The site on this DUF6957 domain-containing protein posed a mixed chemical problem. A binder had to cover a greasy helical patch and aromatic side chains while also accommodating a strand whose backbone offered hydrogen bonds, with lysine and arginine close by. All structures and binding outcomes here were in silico predictions, not measurements.

Target sequence: MTNILRSVVELLGSAGDPAIGFEGSVEAAEAHAILNFAGRQYCLVREWIIVEIEVTNEYRVDLASDGLSPFVLYAADVVLHSTGKRRPGDWVRSTYQTFIIPEHVFQTRNTTYVLVGPGSRKRLPWKQ

Starting binder, a 78-residue miniprotein: RRLRELFEEIAEIFARNPAAFALFSAAVGEDAADIEIAGSSSPDGPHGRLEFEFDDDGLDVYVYDRDRDEFRFLFRIQ

Backbone model:
């Protein structure tokens, strides 16, 4: 238990692997979301981290059978949520990512997160 | 009683660090990654409202669900 907490603290202090998000204005990112993801909630975020949860192979297969992968998104800065469910400046942590991965987007079953600006990719041990 | 002090330290870390809470919950809770969680980043409320319940054996962590206007269980540390 405490080893996982230590890993989280170390993860947050690490640089991770740099990743490039959507490289336009917020207005362009919102227009992109409206044009491409109509009918779904979308959320523009900054200061984002894609985190792979290092699950067992068995659990990864279980997730895959549901169309999911063992990745979650943490973003420290919500810019805009399409329904207003999240307020600008909120932080958010997503559910598991789906297999369909449009460029510069982190998609879950309930929300399409548009990743604005630079972010990172990191890995986190799983309690299992 | 040393376990209680440890749980109090953990609860303080989560209360002050929404990123730590958010990622830890995804790493230890089987159901926690099935719930999108969020909160305010303002100095007055750096994250969603958390409640911590201690007993002799562990720490239960709840998060406020804005849609239901109620606290929901996320995970237990034991």
């Amino acid at each position: 238990m405490t080893n996982i907490l230590r890993s989280v603290v170390e993860l947050l202090g690490s640089a991770g692997d740099p990743a490039i998000g959507f490289e336009g204005s917020v207005e362009a990112a919102e227009a992109h979301a409206i044009l491409n993801f109509a009918g779904r909630q979308y959320c523009l975020v900054r200061e984002w981290i894609i985190v792979e949860i290092e699950v067992t192979n068995e659990y990864r297969v279980d997730l895959a059978s549901d169309g999911l992968s063992p990745f979650v998104l943490y973003a420290a800065d919500v810019v805009l949520h399409s329904t207003g469910k999240r307020r600008p400046g909120d932080w958010v942590r997503s559910t598991y990512q789906t297999f369909i991965i449009p460029e510069h987007v982190f998609q879950t079953r309930n929300t399409t997160y548009v990743l604005v600006g630079p972010g990172s990719r990191k890995r986190l041990p799983w309690k299992q | 009683r040393r376990l209680r002090e440890l749980f109090e330290e953990i609860a303080e870390i989560f209360a002050r660090n929404p990123a730590a809470f958010a990622l830890f919950s995804a790493a230890v809770g089987e159901d926690a990654a099935d719930i999108e969680i969020a909160g305010s980043s303002s100095p007055d409320g750096p994250h969603g409202r958390l409640e911590f319940e201690f007993d002799d054996d562990g720490l239960d962590v709840y998060v406020y669900d804005r849609d239901r206007d109620e606290f929901r269980f996320l995970f237990r540390i034991q």

Each candidate was built on the template, meaning the best design up to that point, and compared with it.

## Candidate 1: E30D

With E30D, predicted affinity for the target stayed put. Binder Glu30, in helix 3, had only grazed target Tyr59, while the shorter aspartate formed a salt bridge with target Lys127. That ion pair may have been too exposed to pay, and the template was unchanged.

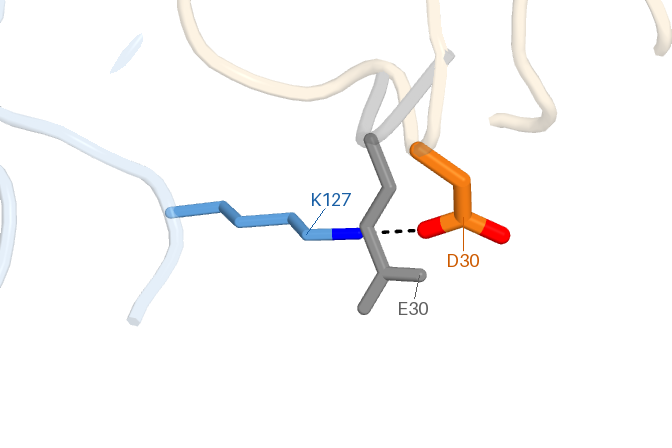
E30D near target Lys127, with the old side chain gray, the new one orange and the target blue. Dashes in these pictures mark polar contacts in a single prediction; the text counts only contacts that most of the models share.

## Candidate 2: E36W/R66H

Per the modelling, E36W/R66H appeared neutral. Binder loop residue Glu36 had paired with target Lys85 and Arg86 and hydrogen-bonded to Tyr113. Tryptophan instead lay against Lys85, Arg86, Val92 and Ser94, while binder His66 removed a positive charge near Arg86. Gains and losses may have cancelled, and neither replacement was kept.

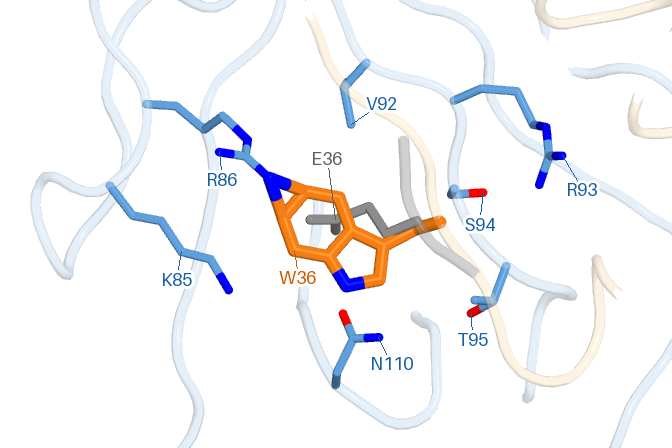
E36W among target Lys85, Arg86, Val92 and Ser94.

## Candidate 3: I35E/E36W/A38Y

The I35E/E36W/A38Y binder was predicted to bind far more weakly than the template and was dropped. It had no reliable pose. Since Trp36 had just been tolerated, suspicion fell on the new charge at binder position 35, or on tyrosine crowding the spot where Ala38 had met target Arg86 and Val92.

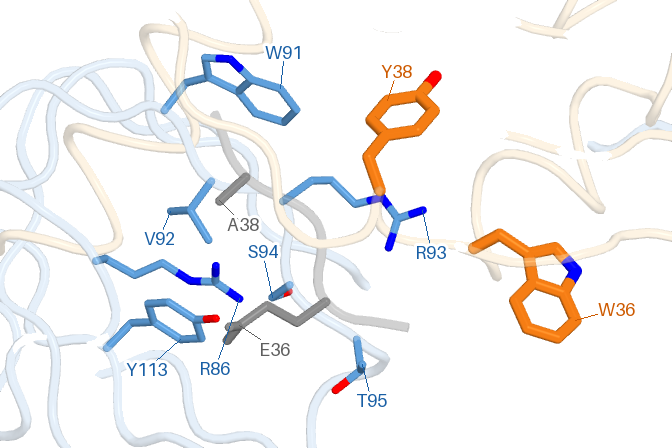
E36W/A38Y laid onto the template's pose, near target Arg86, Trp91, Val92 and Arg93.

## Candidate 4: A20R/F21Y/F24G

Next came A20R/F21Y/F24G, which hurt predicted binding badly and was discarded. No dependable pose emerged. In binder helix 2, Ala20 had brushed target Val8 and Leu12, Phe21 had rested on Trp91, and Phe24 had covered Met1, Ile4, Leu5 and Val8. Glycine removes that cover and destabilizes helices, making it a plausible culprit, though it was not tested alone.

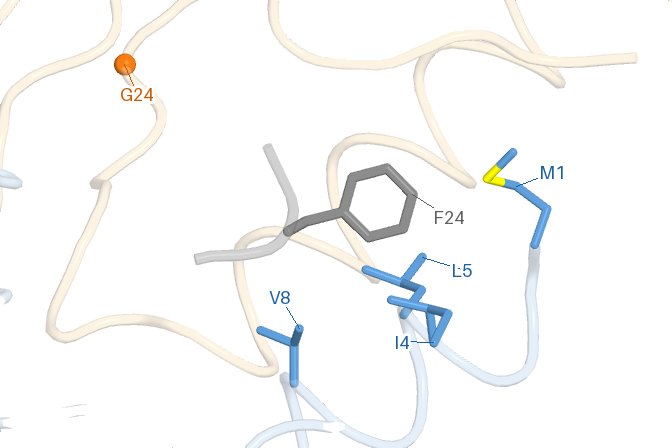
F24G laid onto the template's pose, facing target Met1, Ile4, Leu5 and Val8.

## Candidate 5: I35L

Owing to I35L, the modelled complex strengthened, and this became the template. Both residues hydrogen-bonded to target Arg93 through their backbone, so the contacts did not explain the gain. Leucine, which lacks isoleucine's beta branch, may have suited this binder loop's shape better.

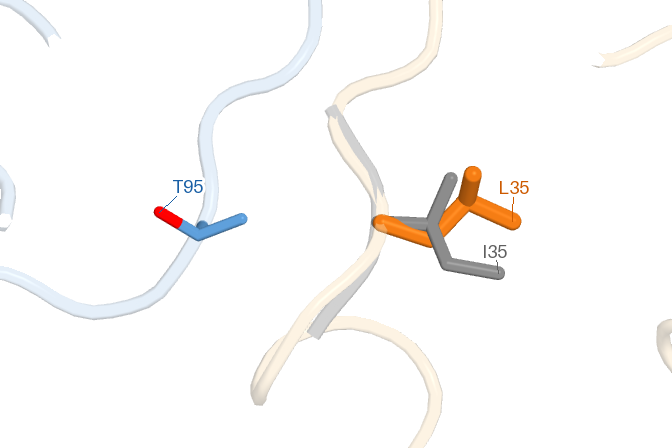
I35L beside target Thr95.

## Candidate 6: E30R/A38S/S41P

What E30R/A38S/S41P did to predicted binding was improve it, and all three were carried forward. Binder Arg30 lay along target Tyr59 and Leu63 and formed a salt bridge with Asp66, despite nearing Arg109. Binder Ser38 kept alanine's packing and added a hydrogen bond to target Arg86, while Pro41 settled against target Gly89, which serine had not steadily touched. Each looked useful, but the credit could not be divided.

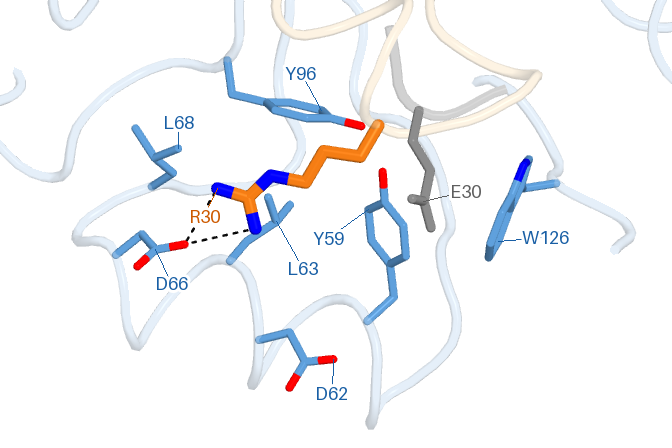
E30R near target Tyr59, Leu63 and Asp66.

## Candidate 7: F21D/L23V/G29R

With F21D/L23V/G29R, expected affinity fell sharply, so the template stood. Binder Phe21 had lain on target Trp91, and Leu23 against Val8, Leu12, Val51 and Tyr74. In a shifted pose, Asp21 only skimmed target Thr2 and Leu5, Val23 found no lasting partner, and Arg29 met Ile4. Losing hydrophobic anchors probably unseated helix 2.

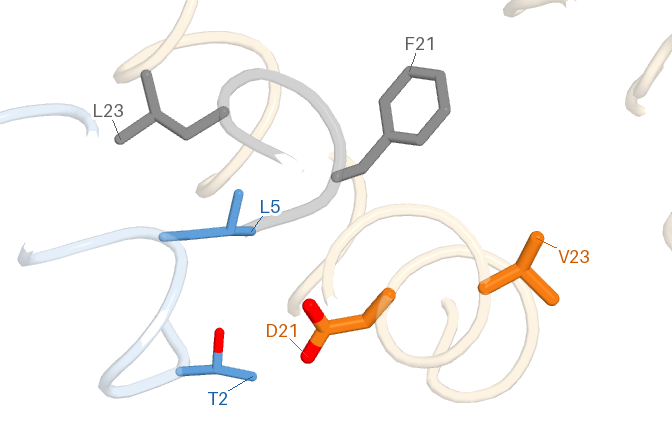
L23V/F21D near target Thr2 and Leu5, with the old binder laid onto the new pose.

## Candidate 8: D67Q

In the model, D67Q appeared to make no difference and was not adopted. Binder loop residue 67 still touched target Lys85 but lost its salt bridge. Binder Glu36 picked up that pairing, which may have compensated.

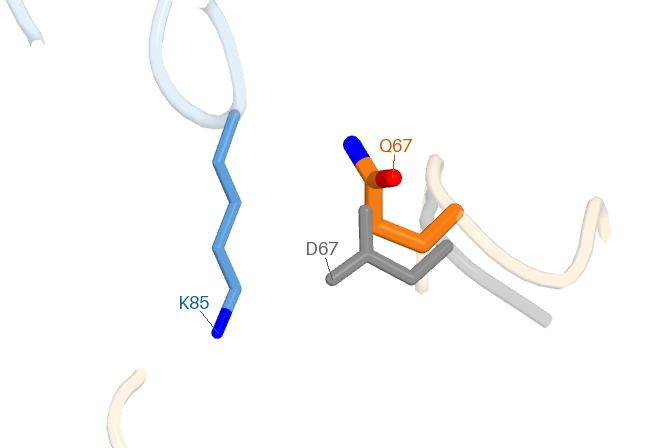
D67Q next to target Lys85.

## Candidate 9: I37L/G45D

The I37L/G45D binder was computed to bind more strongly than the template and replaced it. Binder Leu37, in strand 1, kept isoleucine's packing on target Trp91 and Arg93 and its backbone pairing with Arg93. Binder Asp45 brought a like charge near target Asp90, and Arg66 lost its salt bridge to that residue. These contacts offered no clear reason for the gain.

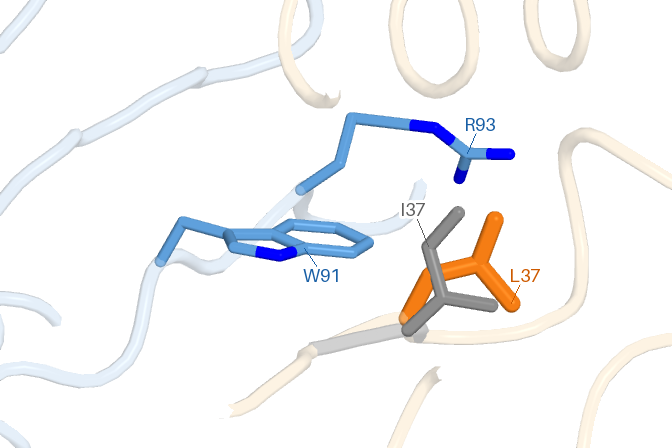
I37L against target Trp91 and Arg93.

## Candidate 10: L6Y/S25E/G39M

As for L6Y/S25E/G39M, it greatly harmed predicted binding and was set aside. No trustworthy pose was found. Binder Leu6 had touched target Met1, Ser25 had hydrogen-bonded to Arg93, and Gly39 had paired backbones with Trp91. Larger side chains at 25 or 39 may not have fitted so near the target's strand.

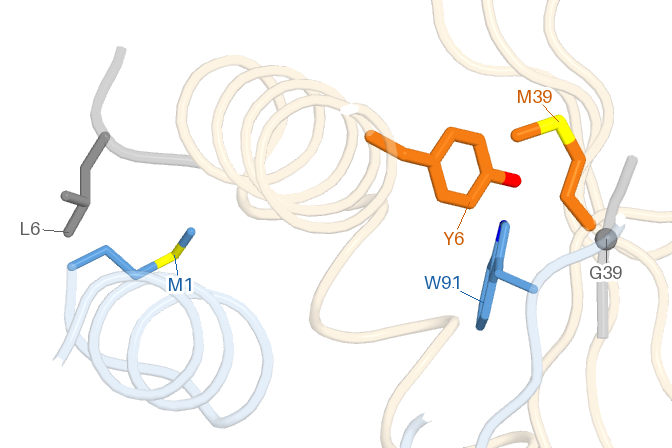
G39M/L6Y with target Trp91 and Met1.

## Candidate 11: I13M/F24M/L37Q

With I13M/F24M/L37Q in place, the modelled complex weakened, and the template was retained. The replacements kept their target partners: Leu5 for Met13, Ile4 and Leu5 for Met24, and Trp91 and Arg93 for Gln37. However, binder Leu23 lost touch with target Tyr74. Flexible methionines and a polar glutamine may have filled these hydrophobic positions less snugly.

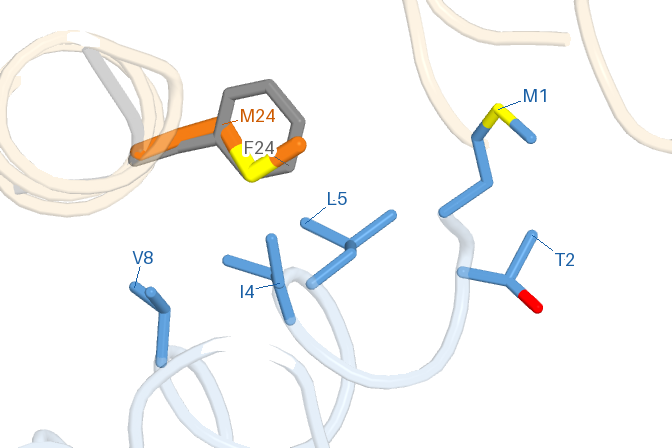
F24M facing target Met1, Ile4, Leu5 and Val8.

## Candidate 12: A32P/L35V/G39L

What A32P/L35V/G39L did to predicted binding was reduce it drastically, so it went no further. Its pose could not be settled. The backbones of binder Ala32 and Leu35 had hydrogen-bonded to target Arg93, and proline or beta-branched valine could have distorted that stretch. Gly39 had again been enlarged, possibly obstructing its pairing with target Trp91.

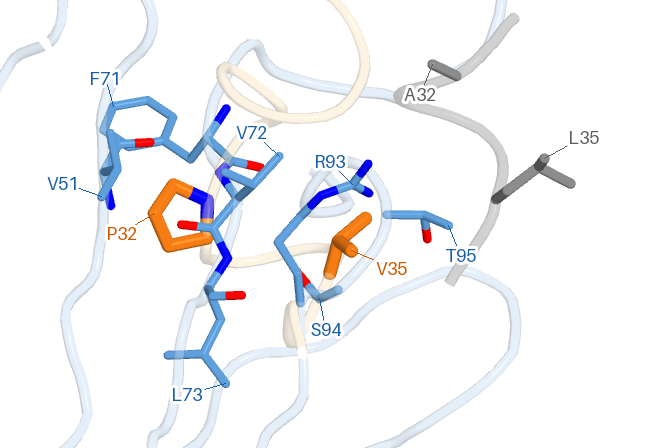
A32P/L35V laid onto the template's pose, near target Arg93, Ser94 and Thr95.

## Candidate 13: L6E/P46R/R68T

With L6E/P46R/R68T, predicted affinity rose, giving a new template. In binder helix 1, Glu6 gave up leucine's contact with target Met1 and only brushed Thr2. Loop positions 46 and 68 had no stable target partner before or after. Binder Arg66 regained its salt bridge with target Asp90, so the benefit may have been indirect.

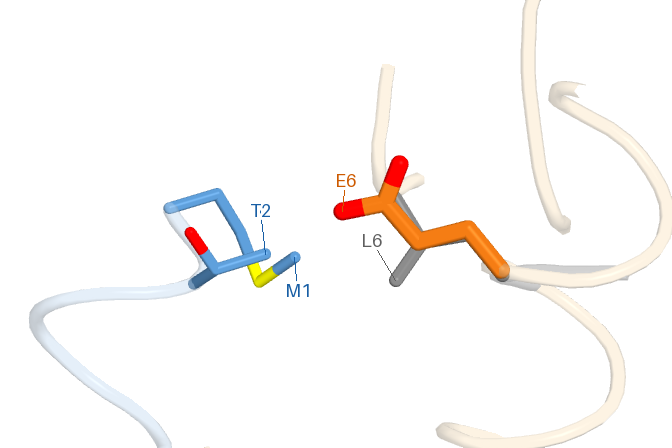
L6E near target Met1 and Thr2.

## Candidate 14: F21G/A22S

Per the modelling, F21G/A22S appeared to compromise binding severely, and it was rejected. Binder Gly21 left target Trp91 without its phenyl partner. Ser22 kept alanine's contacts with Trp91 and Arg93 but lost Tyr74, and binder Ala19 and Leu23 lost target Leu12 and Val8, respectively. Helix 2 probably sat less securely with less hydrophobic surface and a flexible glycine.

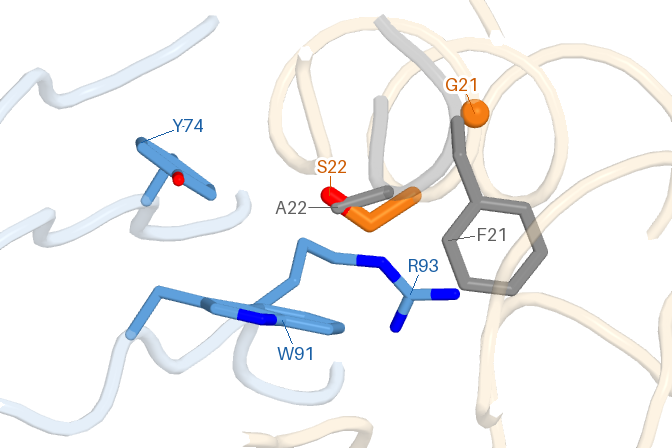
A22S/F21G near target Tyr74, Trp91 and Arg93.

## Candidate 15: D44N

The D44N binder was predicted to bind about as strongly as the template, which stayed. Neither side chain at this binder loop position steadily contacted the target, so its charge probably mattered little.

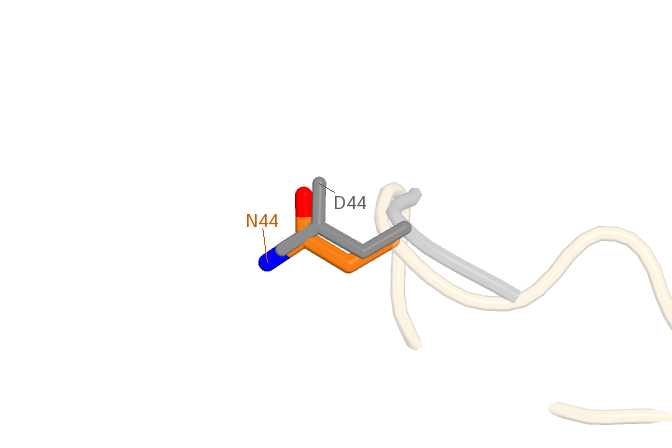
D44N, with no target residue close enough to draw.

## Candidate 16: D67E

Then there was D67E, which left predicted binding essentially unchanged and was not kept. Binder Asp67 by now scarcely reached target Lys85. The longer glutamate lay against it without forming a salt bridge, and as with glutamine, that contact seemed to add little.

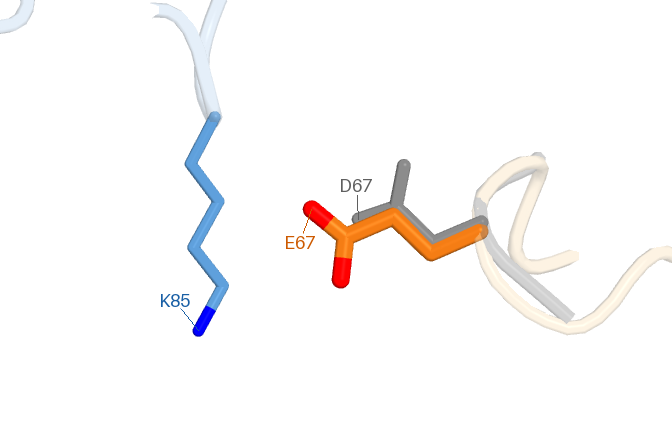
D67E beside target Lys85.

## What the target wanted

Candidate 13 was the best design overall, carrying L6E/E30R/I35L/I37L/A38S/S41P/G45D/P46R/R68T. It had a confidently modelled interface and was predicted to bind far better than the start.

Final binder: RRLREEFEEIAEIFARNPAAFALFSAAVGRDAADLELSGSPSPDDRHGRLEFEFDDDGLDVYVYDRDTDEFRFLFRIQ

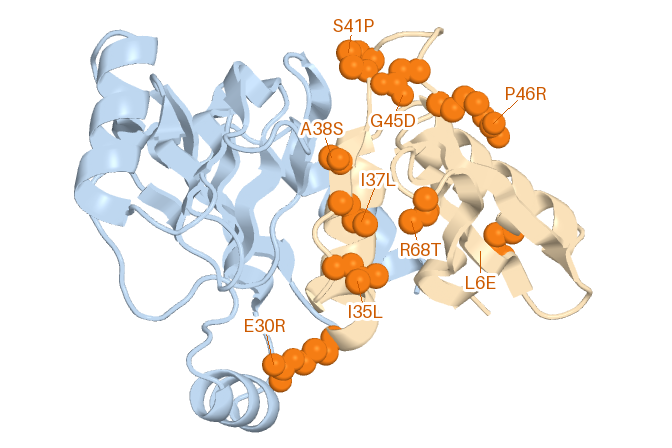
The final complex, with the target pale blue, the binder pale orange and side chains that differ from the start as orange spheres.

The predictions favored hydrophobic cover from the binder's first two helices. Ile10, Ile13, Phe14 and Phe24 gathered around target Leu5, Phe21 lay on Trp91, Leu23 met Val8, Val51 and Tyr74, and little Ala22 fitted against Tyr74, Trp91 and Arg93.

They also favored backbone pairing of binder Leu37 and Gly39 with target Arg93 and Trp91, supported by leucine at 35, small residues at 25 and 38, and proline at 41. Around that core, the best design offered Glu36 and Ser38 to target Arg86, and Arg30 to Tyr59, Leu63 and Asp66. Changing binder position 44 or 67 made little predicted difference.

The changes to avoid were replacing Phe21, Leu23 or Phe24, especially with small or charged residues, and adding bulk at 38 or 39. Those were only tried alongside other replacements, so the case against each remained an inference.